Substitutions in a nanobody against a Hahellaceae DUF1318 domain-containing protein

One lysine stands out on the target, a DUF1318 domain-containing protein from Hahellaceae. It projects from a largely helical site and is enclosed by aromatic, amide and acidic side chains of the starting nanobody. All structures here are models, and every effect on binding is a computed judgment of the interface, not a measurement.

Target sequence: MSFTRLSKPLRFLAVLPAIALLSLQAWALDLEEAKNQGLIGEQPNGYVAAVVSSPEAEALVQEINAKREDAYVRVAEKNKIDVSKVGALAGKKLIEKSEPGQFVRLPNGQWQKL

Starting nanobody: QVKLQQSGGGLVQPGGSLRLSCAASESISRNSIMGWYRQAPGNQRELVATILGGTFPDYADSVKGRFTISRDNAKNTVYLQMNNLEPGDTAVYYCNLIEFGASGLSEDYWGQGTQVTVSS

Modelled complex:
Amino acid sequence: MSFTRLSKPLRFLAVLPAIALLSLQAWALDLEEAKNQGLIGEQPNGYVAAVVSSPEAEALVQEINAKREDAYVRVAEKNKIDVSKVGALAGKKLIEKSEPGQFVRLPNGQWQKL
Amino acid sequence: QVKLQQSGGGLVQPGGSLRLSCAASESISRNSIMGWYRQAPGNQRELVATILGGTFPDYADSVKGRFTISRDNAKNTVYLQMNNLEPGDTAVYYCNLIEFGASGLSEDYWGQGTQVTVSS
Repeated sequence: MSFTRLSKPLRFLAVLPAIALLSLQAWALDLEEAKNQGLIGEQPNGYVAAVVSSPEAEALVQEINAKREDAYVRVAEKNKIDVSKVGALAGKKLIEKSEPGQFVRLPNGQWQKL
Repeated sequence: QVKLQQSGGGLVQPGGSLRLSCAASESISRNSIMGWYRQAPGNQRELVATILGGTFPDYADSVKGRFTISRDNAKNTVYLQMNNLEPGDTAVYYCNLIEFGASGLSEDYWGQGTQVTVSS
């Protein structure tokens, strides 16, 4: 029988070491999540831009826009039209489909939260 | 999945006219691209006409002045009116729809094809 003690109050903190163990669970930021968080928004030209600049947002912007450019170029070549017109047509649709809480860029360059 | 159902076509004499129709199975965006292509035996499929955003038609040089593309947004249907047909217009005609998805990538849909034969 040994009671030595266990005091109590340790309320403190027993939050375990678990805190240190959780540090490795990072999430990959995808386009829709970035739009929902207001970090990235749609533009009239069919390309996204960072609403709030950060290394993570800018990296995602570059990735998404590279894929979009490839797609717009393919459509433009197939249909004998300018890539910029394809981008504008896609951008108009993407802005129309943006949801409340997401940002879209106005023609004057200002962001508008929907 | 959007499906494109084509109709029209057939056999016609030189100088005659035909109207092709292509109906989409569901509503399509006014900011899409629709068009007509054709493929004659032994040839590659070639662009005939496009309509951007439902309002801006463009044509291959070989059909300008004879063919007219139009779109009825309420019916989700694109048409090709072909007048003054020539034997060189003989081909299988294909309807095409390009829609842009939520990521900005395009989705490409084709109709089943409609034979047009111009022969005396």

Numbering runs sequentially along each chain, without an antibody scheme. The lysine is target K78, met by binder Y37, N96, D108 and W110. Each variant is built on and compared with the incumbent, the best design so far.

(1) T50Q/F100A changes CDR2 T50, which rests on target N79, and CDR3 F100, which lies against target Y72, V86 and A90 and hydrogen-bonds to K93 through its backbone. The pair weakens predicted affinity and is dropped. No reliable pose emerges. Removing the ring plausibly empties a hydrophobic pocket, but T50Q may also contribute.

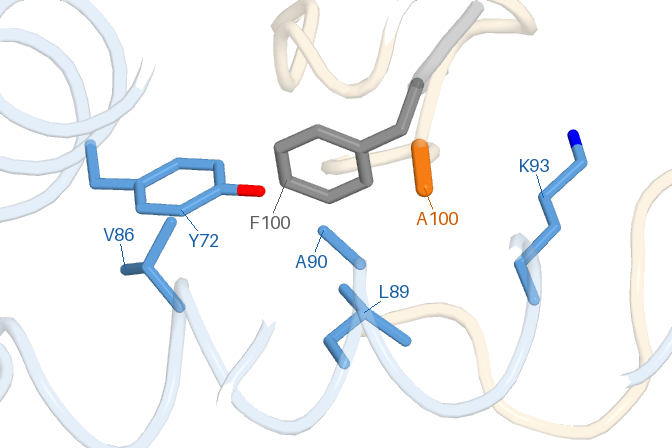
F100A beside target Y72, V86, L89, A90 and K93, with the old side chain gray, the new one orange and target residues blue. Only one of the repeated predictions is pictured each time, with dashes for its possible hydrogen bonds; the text counts only contacts that most of the models share.

(2) I33L/L105F alters CDR1 I33, seated on target L89, and CDR3 L105, which grazes target K67 and A71. After these substitutions, predicted affinity is lower, and the starting design stays. The model cannot place this binder with confidence. Both positions remain hydrophobic, so shape may be the difficulty at either.

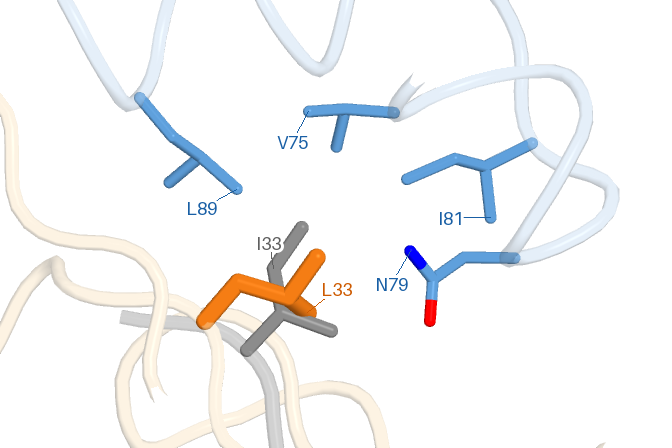
I33L with target V75, N79, I81 and L89.

(3) N31G/S103D replaces CDR1 N31, which contacts target L89 and K92 and hydrogen-bonds to E96, and CDR3 S103, whose backbone bonds to target R68. Engineered into the incumbent, the pair loosens modelled binding and is discarded. The pose is uncertain, and this variant cannot separate the two effects.

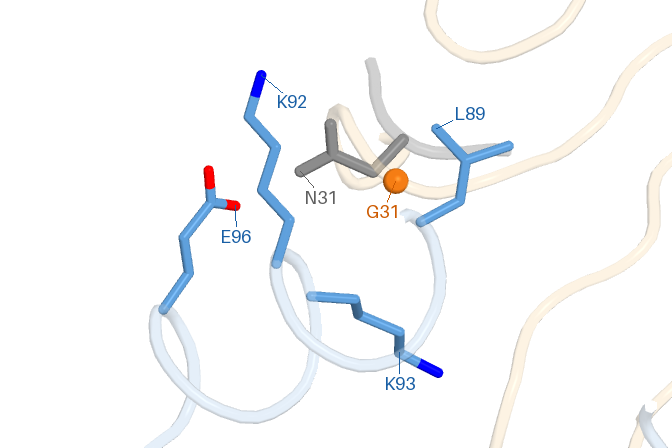
N31G with target L89, K92, K93 and E96.

(4) N31G alone removes the side chain that meets target L89, K92 and E96. Predicted engagement of the target wanes, and N31 stays. Again no dependable pose forms. Glycine is thus unfavorable by itself, probably because it offers neither packing surface nor an amide.

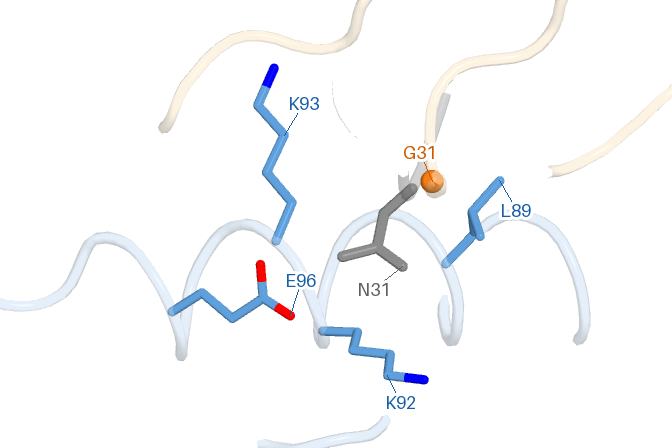
N31G, laid onto the earlier design's pose, with target L89, K92, K93 and E96.

(5) N31Q lengthens the same side chain, facing target L89, K92 and E96, by one methylene. The variant shows greatly improved predicted binding and becomes the incumbent. Q31 keeps the earlier contacts and reaches target K93, while binder F100 gains contact with target L89. The longer amide probably lies better along the aliphatic stems of the lysines.

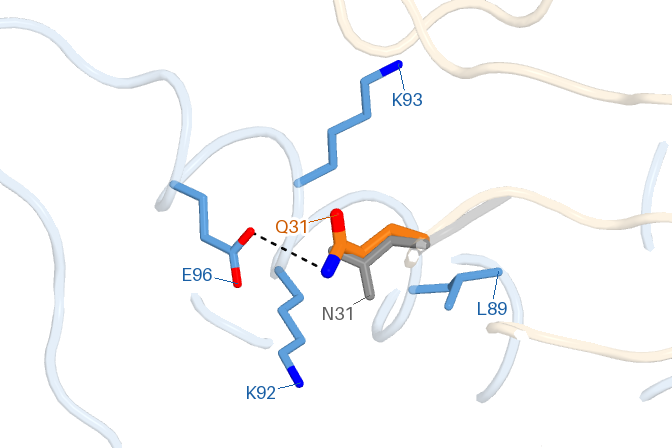
N31Q with target L89, K92, K93 and E96.

(6) G54V adds a branched side chain at a CDR2 position with no persistent target contact. It sharply weakens computed binding and is not kept. V54 also stays clear of the target, so contacts do not explain the loss. The loop may need a backbone conformation that valine disfavors.

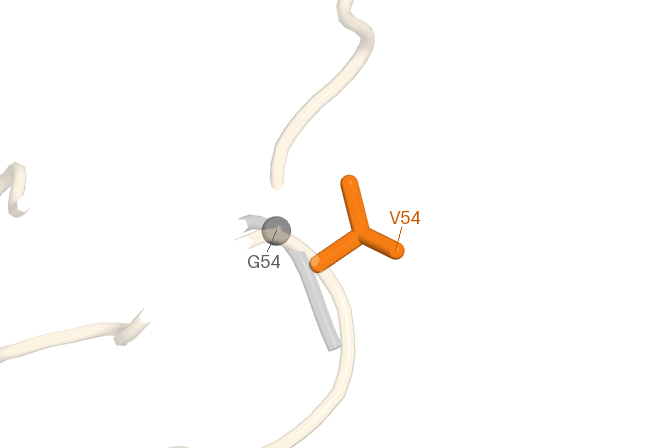
G54V, with no target residue near enough to draw.

(7) Q31D puts a shorter, acidic residue in place of the glutamine that spans target L89, K92, K93 and E96. Predicted affinity falls steeply, and Q31 remains. No trustworthy pose results. Aspartate probably lacks the reach and may be repelled by E96, despite the neighboring lysines.

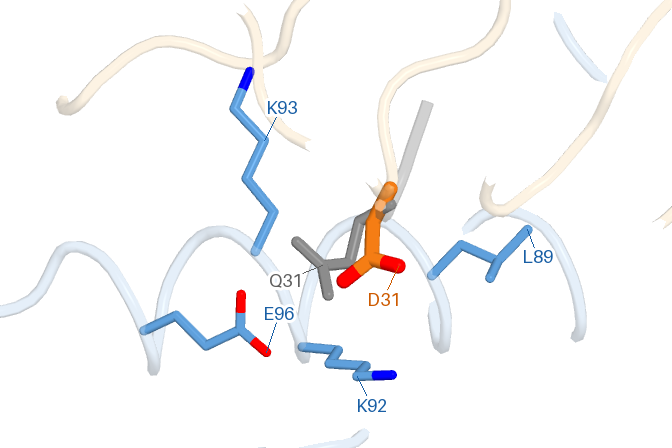
Q31D with target L89, K92, K93 and E96.

(8) Q31N/E107P restores asparagine opposite target L89, K92, K93 and E96 and changes CDR3 E107, which has no lasting target contact. After this pair, predicted affinity is much lower, and the incumbent stands. The binder's placement is unresolved. Undoing the gain of variant 5 could account for the loss, leaving the proline's effect unknown.

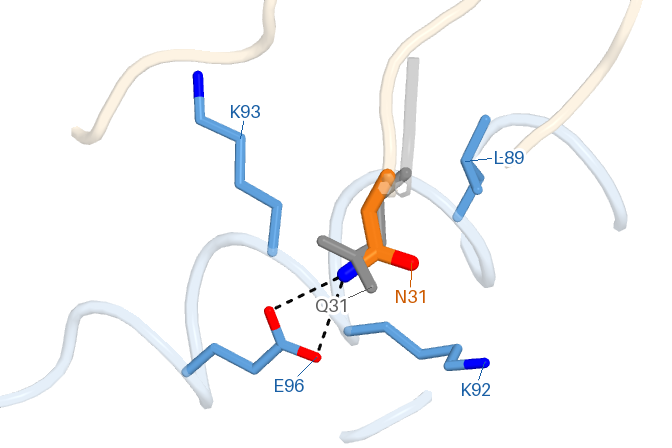
Q31N with target L89, K92, K93 and E96.

(9) S32W installs a large ring at a CDR1 serine that only brushes target L89. In the incumbent it greatly loosens modelled binding, and it is rejected. No pose is well supported. Tryptophan may crowd the loop between binder Q31 and I33, both of which rest on L89.

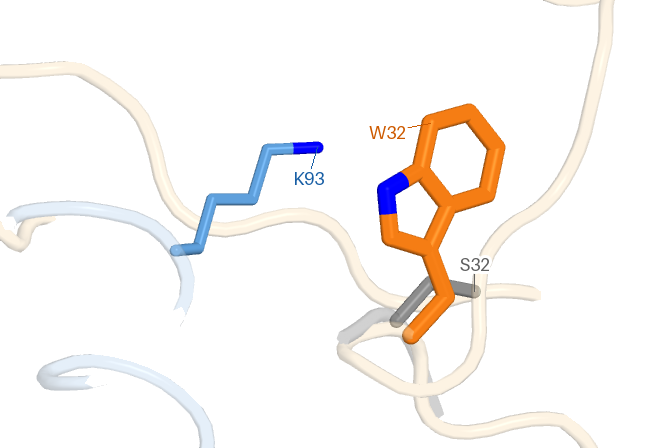
S32W with target K93.

(10) S103D, now alone, changes the CDR3 serine whose backbone bonds to target R68. Predicted engagement intensifies, and the variant becomes the incumbent. D103 keeps that bond and forms no salt bridge, so direct contacts do not explain the gain. A negative charge may suit the basic surroundings of target K67 and R68. In variant 3, N31G may have masked this benefit.

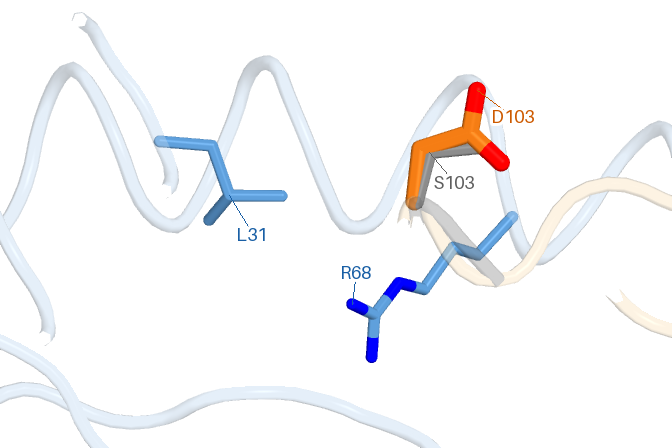
S103D with target L31 and R68.

(11) I33V/L105P shortens I33, on target L89, and replaces L105, which now lies against target K67 and R68. The variant shows much reduced predicted binding and is set aside. Its pose is indeterminate. Valine may fall short of L89, or proline may distort CDR3; neither substitution is isolated.

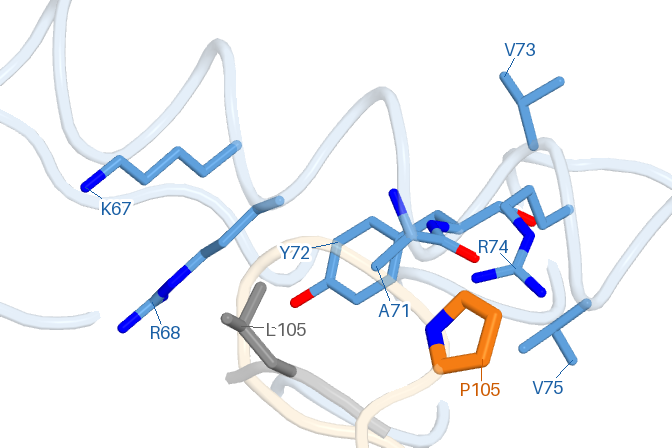
L105P, laid onto the earlier design's pose, with target residues including K67, R68, A71 and Y72.

(12) S32G removes the small CDR1 side chain that skims target L89. It strongly weakens computed binding, and S32 is retained. G32 has no consistent target contact, binder N96 loses its bond to target K78, and F100 leaves target L89. Together with S32W, this suggests that serine holds the loop in shape, with neither too much bulk nor too much freedom.

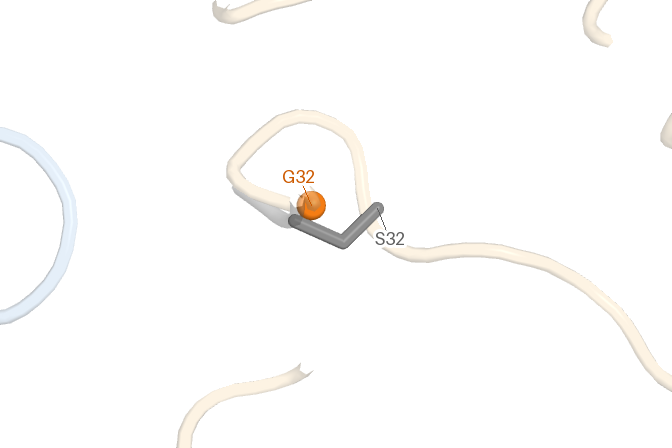
S32G, with no target residue near enough to draw.

(13) Q31N/I98R shortens Q31, which in this incumbent contacts target L89, K92 and K93 without the E96 bond, and replaces CDR3 I98, on target V75. Predicted affinity drops heavily, and neither substitution is kept. The model settles on no convincing pose. Arginine seems ill suited to a hydrophobic spot near target K78, but the reversion alone could explain the result.

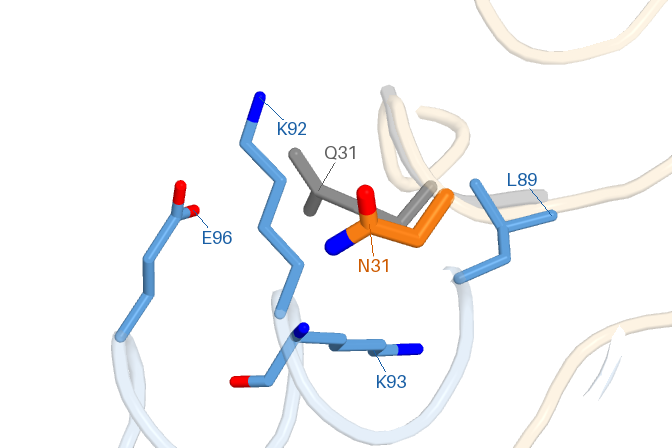
Q31N, laid onto the earlier design's pose, with target L89, K92, K93 and E96.

(14) L52V/D103Q trims CDR2 L52, on target I81, and neutralizes D103, whose backbone bonds to target R68. After these substitutions, predicted affinity is lower, and the incumbent is unchanged. V52 contacts target I81 and L89, and Q103 keeps the bond and adds target L31, but binder F100 loses L89. The lost charge or the rearranged packing may outweigh the new contacts.

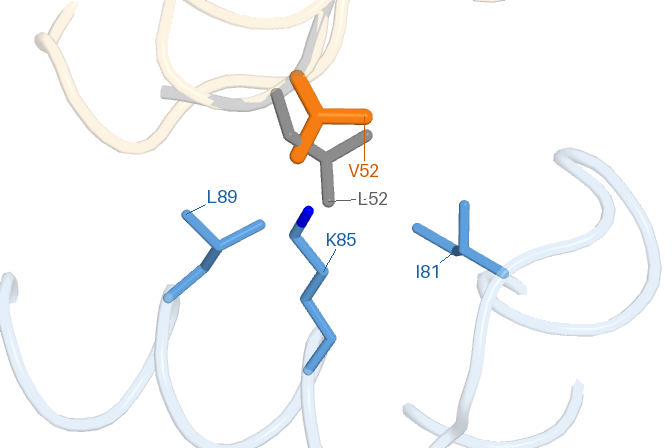
L52V with target I81, K85 and L89.

(15) G101W places a bulky ring at a CDR3 glycine in marginal contact with target L94. Introduced into the incumbent, it severely loosens modelled binding and is dropped. W101 finds no stable partner, and binder L105 comes away from target K67 and R68. Glycine probably permits the turn that positions the rest of the loop.

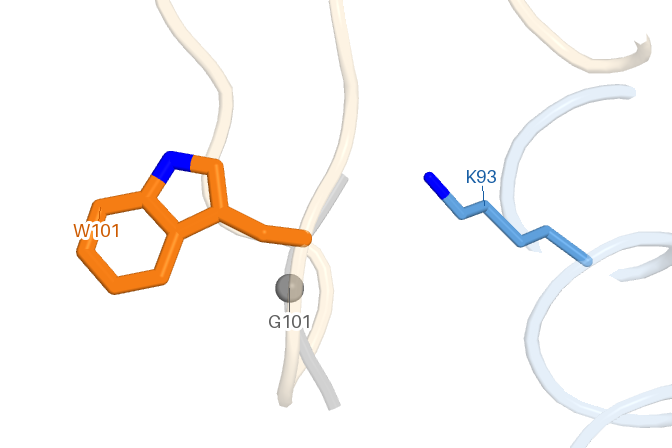
G101W with target K93.

(16) R30K/S106P changes CDR1 R30, which has no regular target contact, and CDR3 S106, which lightly touches target A71 and V75. Predicted engagement intensifies, and both substitutions enter the incumbent. K30 remains out of contact, whereas P106 sits against A71 and V75 and the backbone of binder G104 gains a bond to target Y72. Proline may fill this shallow patch while stiffening the loop, although its effect is not separated from that of R30K.

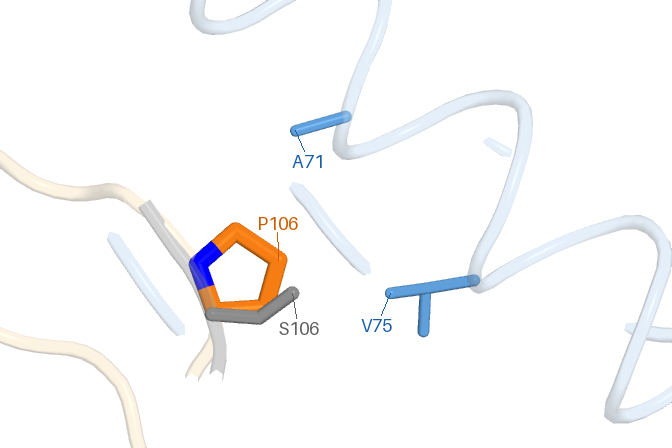
S106P with target A71 and V75.

(17) P106L exchanges the ring on target A71 and V75 for a larger, flexible side chain. The variant shows greatly reduced predicted binding, and P106 stays. Leucine covers the same residues, but binder F100 and G104 lose target Y72, and L105 loses target K67. Hydrophobic contact alone appears insufficient to keep the loop seated.

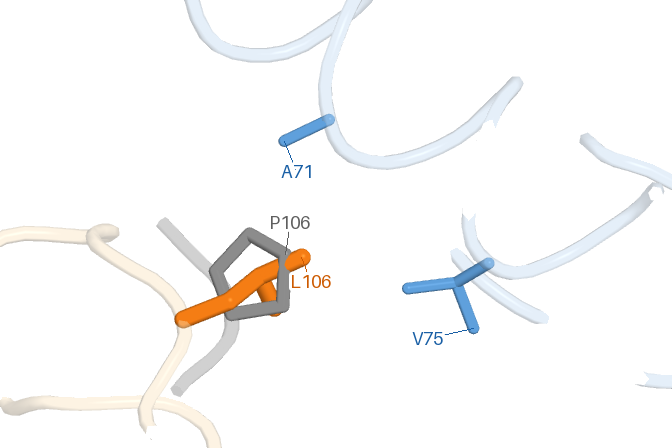
P106L with target A71 and V75.

(18) P106I puts a β-branched residue at the same position, over target A71 and V75. It greatly weakens computed binding and is not adopted. I106 keeps those contacts, binder Q31 regains its bond to target E96, and T50 rests on target N79. However, G104 loses its bond to target Y72, and L105 leaves target K67 and R68. As with leucine, proline's compactness or backbone restraint is probably what is missed.

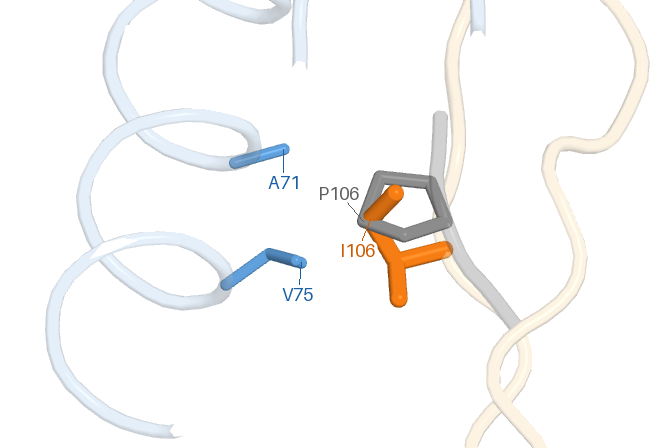
P106I with target A71 and V75.

(19) D58S removes a CDR2 carboxylate in glancing contact with target K80. Predicted affinity is about the same, and the incumbent keeps D58. S58 is similarly peripheral, and binder L52 loses contact with target I81 at no evident net cost. The charge here probably contributes little.

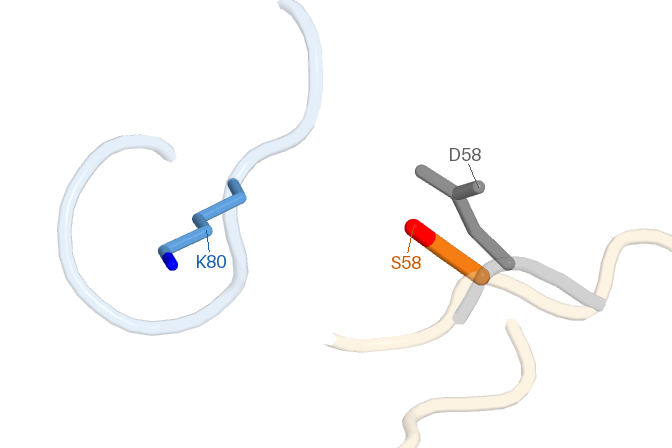
D58S with target K80.

The best design overall is variant 16, which carries R30K/N31Q/S103D/S106P. It has a confidently modelled interface and is predicted to bind far better than the starting nanobody.

Final nanobody: QVKLQQSGGGLVQPGGSLRLSCAASESISKQSIMGWYRQAPGNQRELVATILGGTFPDYADSVKGRFTISRDNAKNTVYLQMNNLEPGDTAVYYCNLIEFGADGLPEDYWGQGTQVTVSS

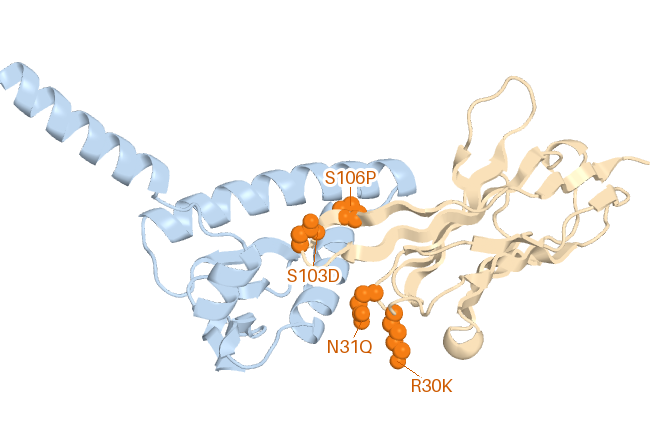
The final complex, with the target pale blue, the binder pale orange and side chains that differ from the start as orange spheres.

The predictions favor a binder that combines hydrophobic packing with polar and acidic partners for this basic surface. Target K78 is held by binder Y37, N96, D108 and W110, and target K93 pairs with E99, although none of these binder positions is varied. Binder F100 supplies an aromatic ring to target Y72, V86, L89 and A90. Aliphatic I33, L52, I98 and L105 cover target L89, I81, V75 and K67/R68, respectively; evidence on them and on F100 comes only from paired substitutions.

The clearest predicted preferences are a long, neutral amide at binder position 31, along target L89, K92 and K93; aspartate at 103, near target R68; and proline at 106, over target A71 and V75. They argue against short or acidic residues at 31, leucine or isoleucine at 106, glycine or tryptophan in place of S32, and bulk at G54 or G101. The last three positions make little or no target contact, yet the models favor leaving them intact, probably because they shape the loops.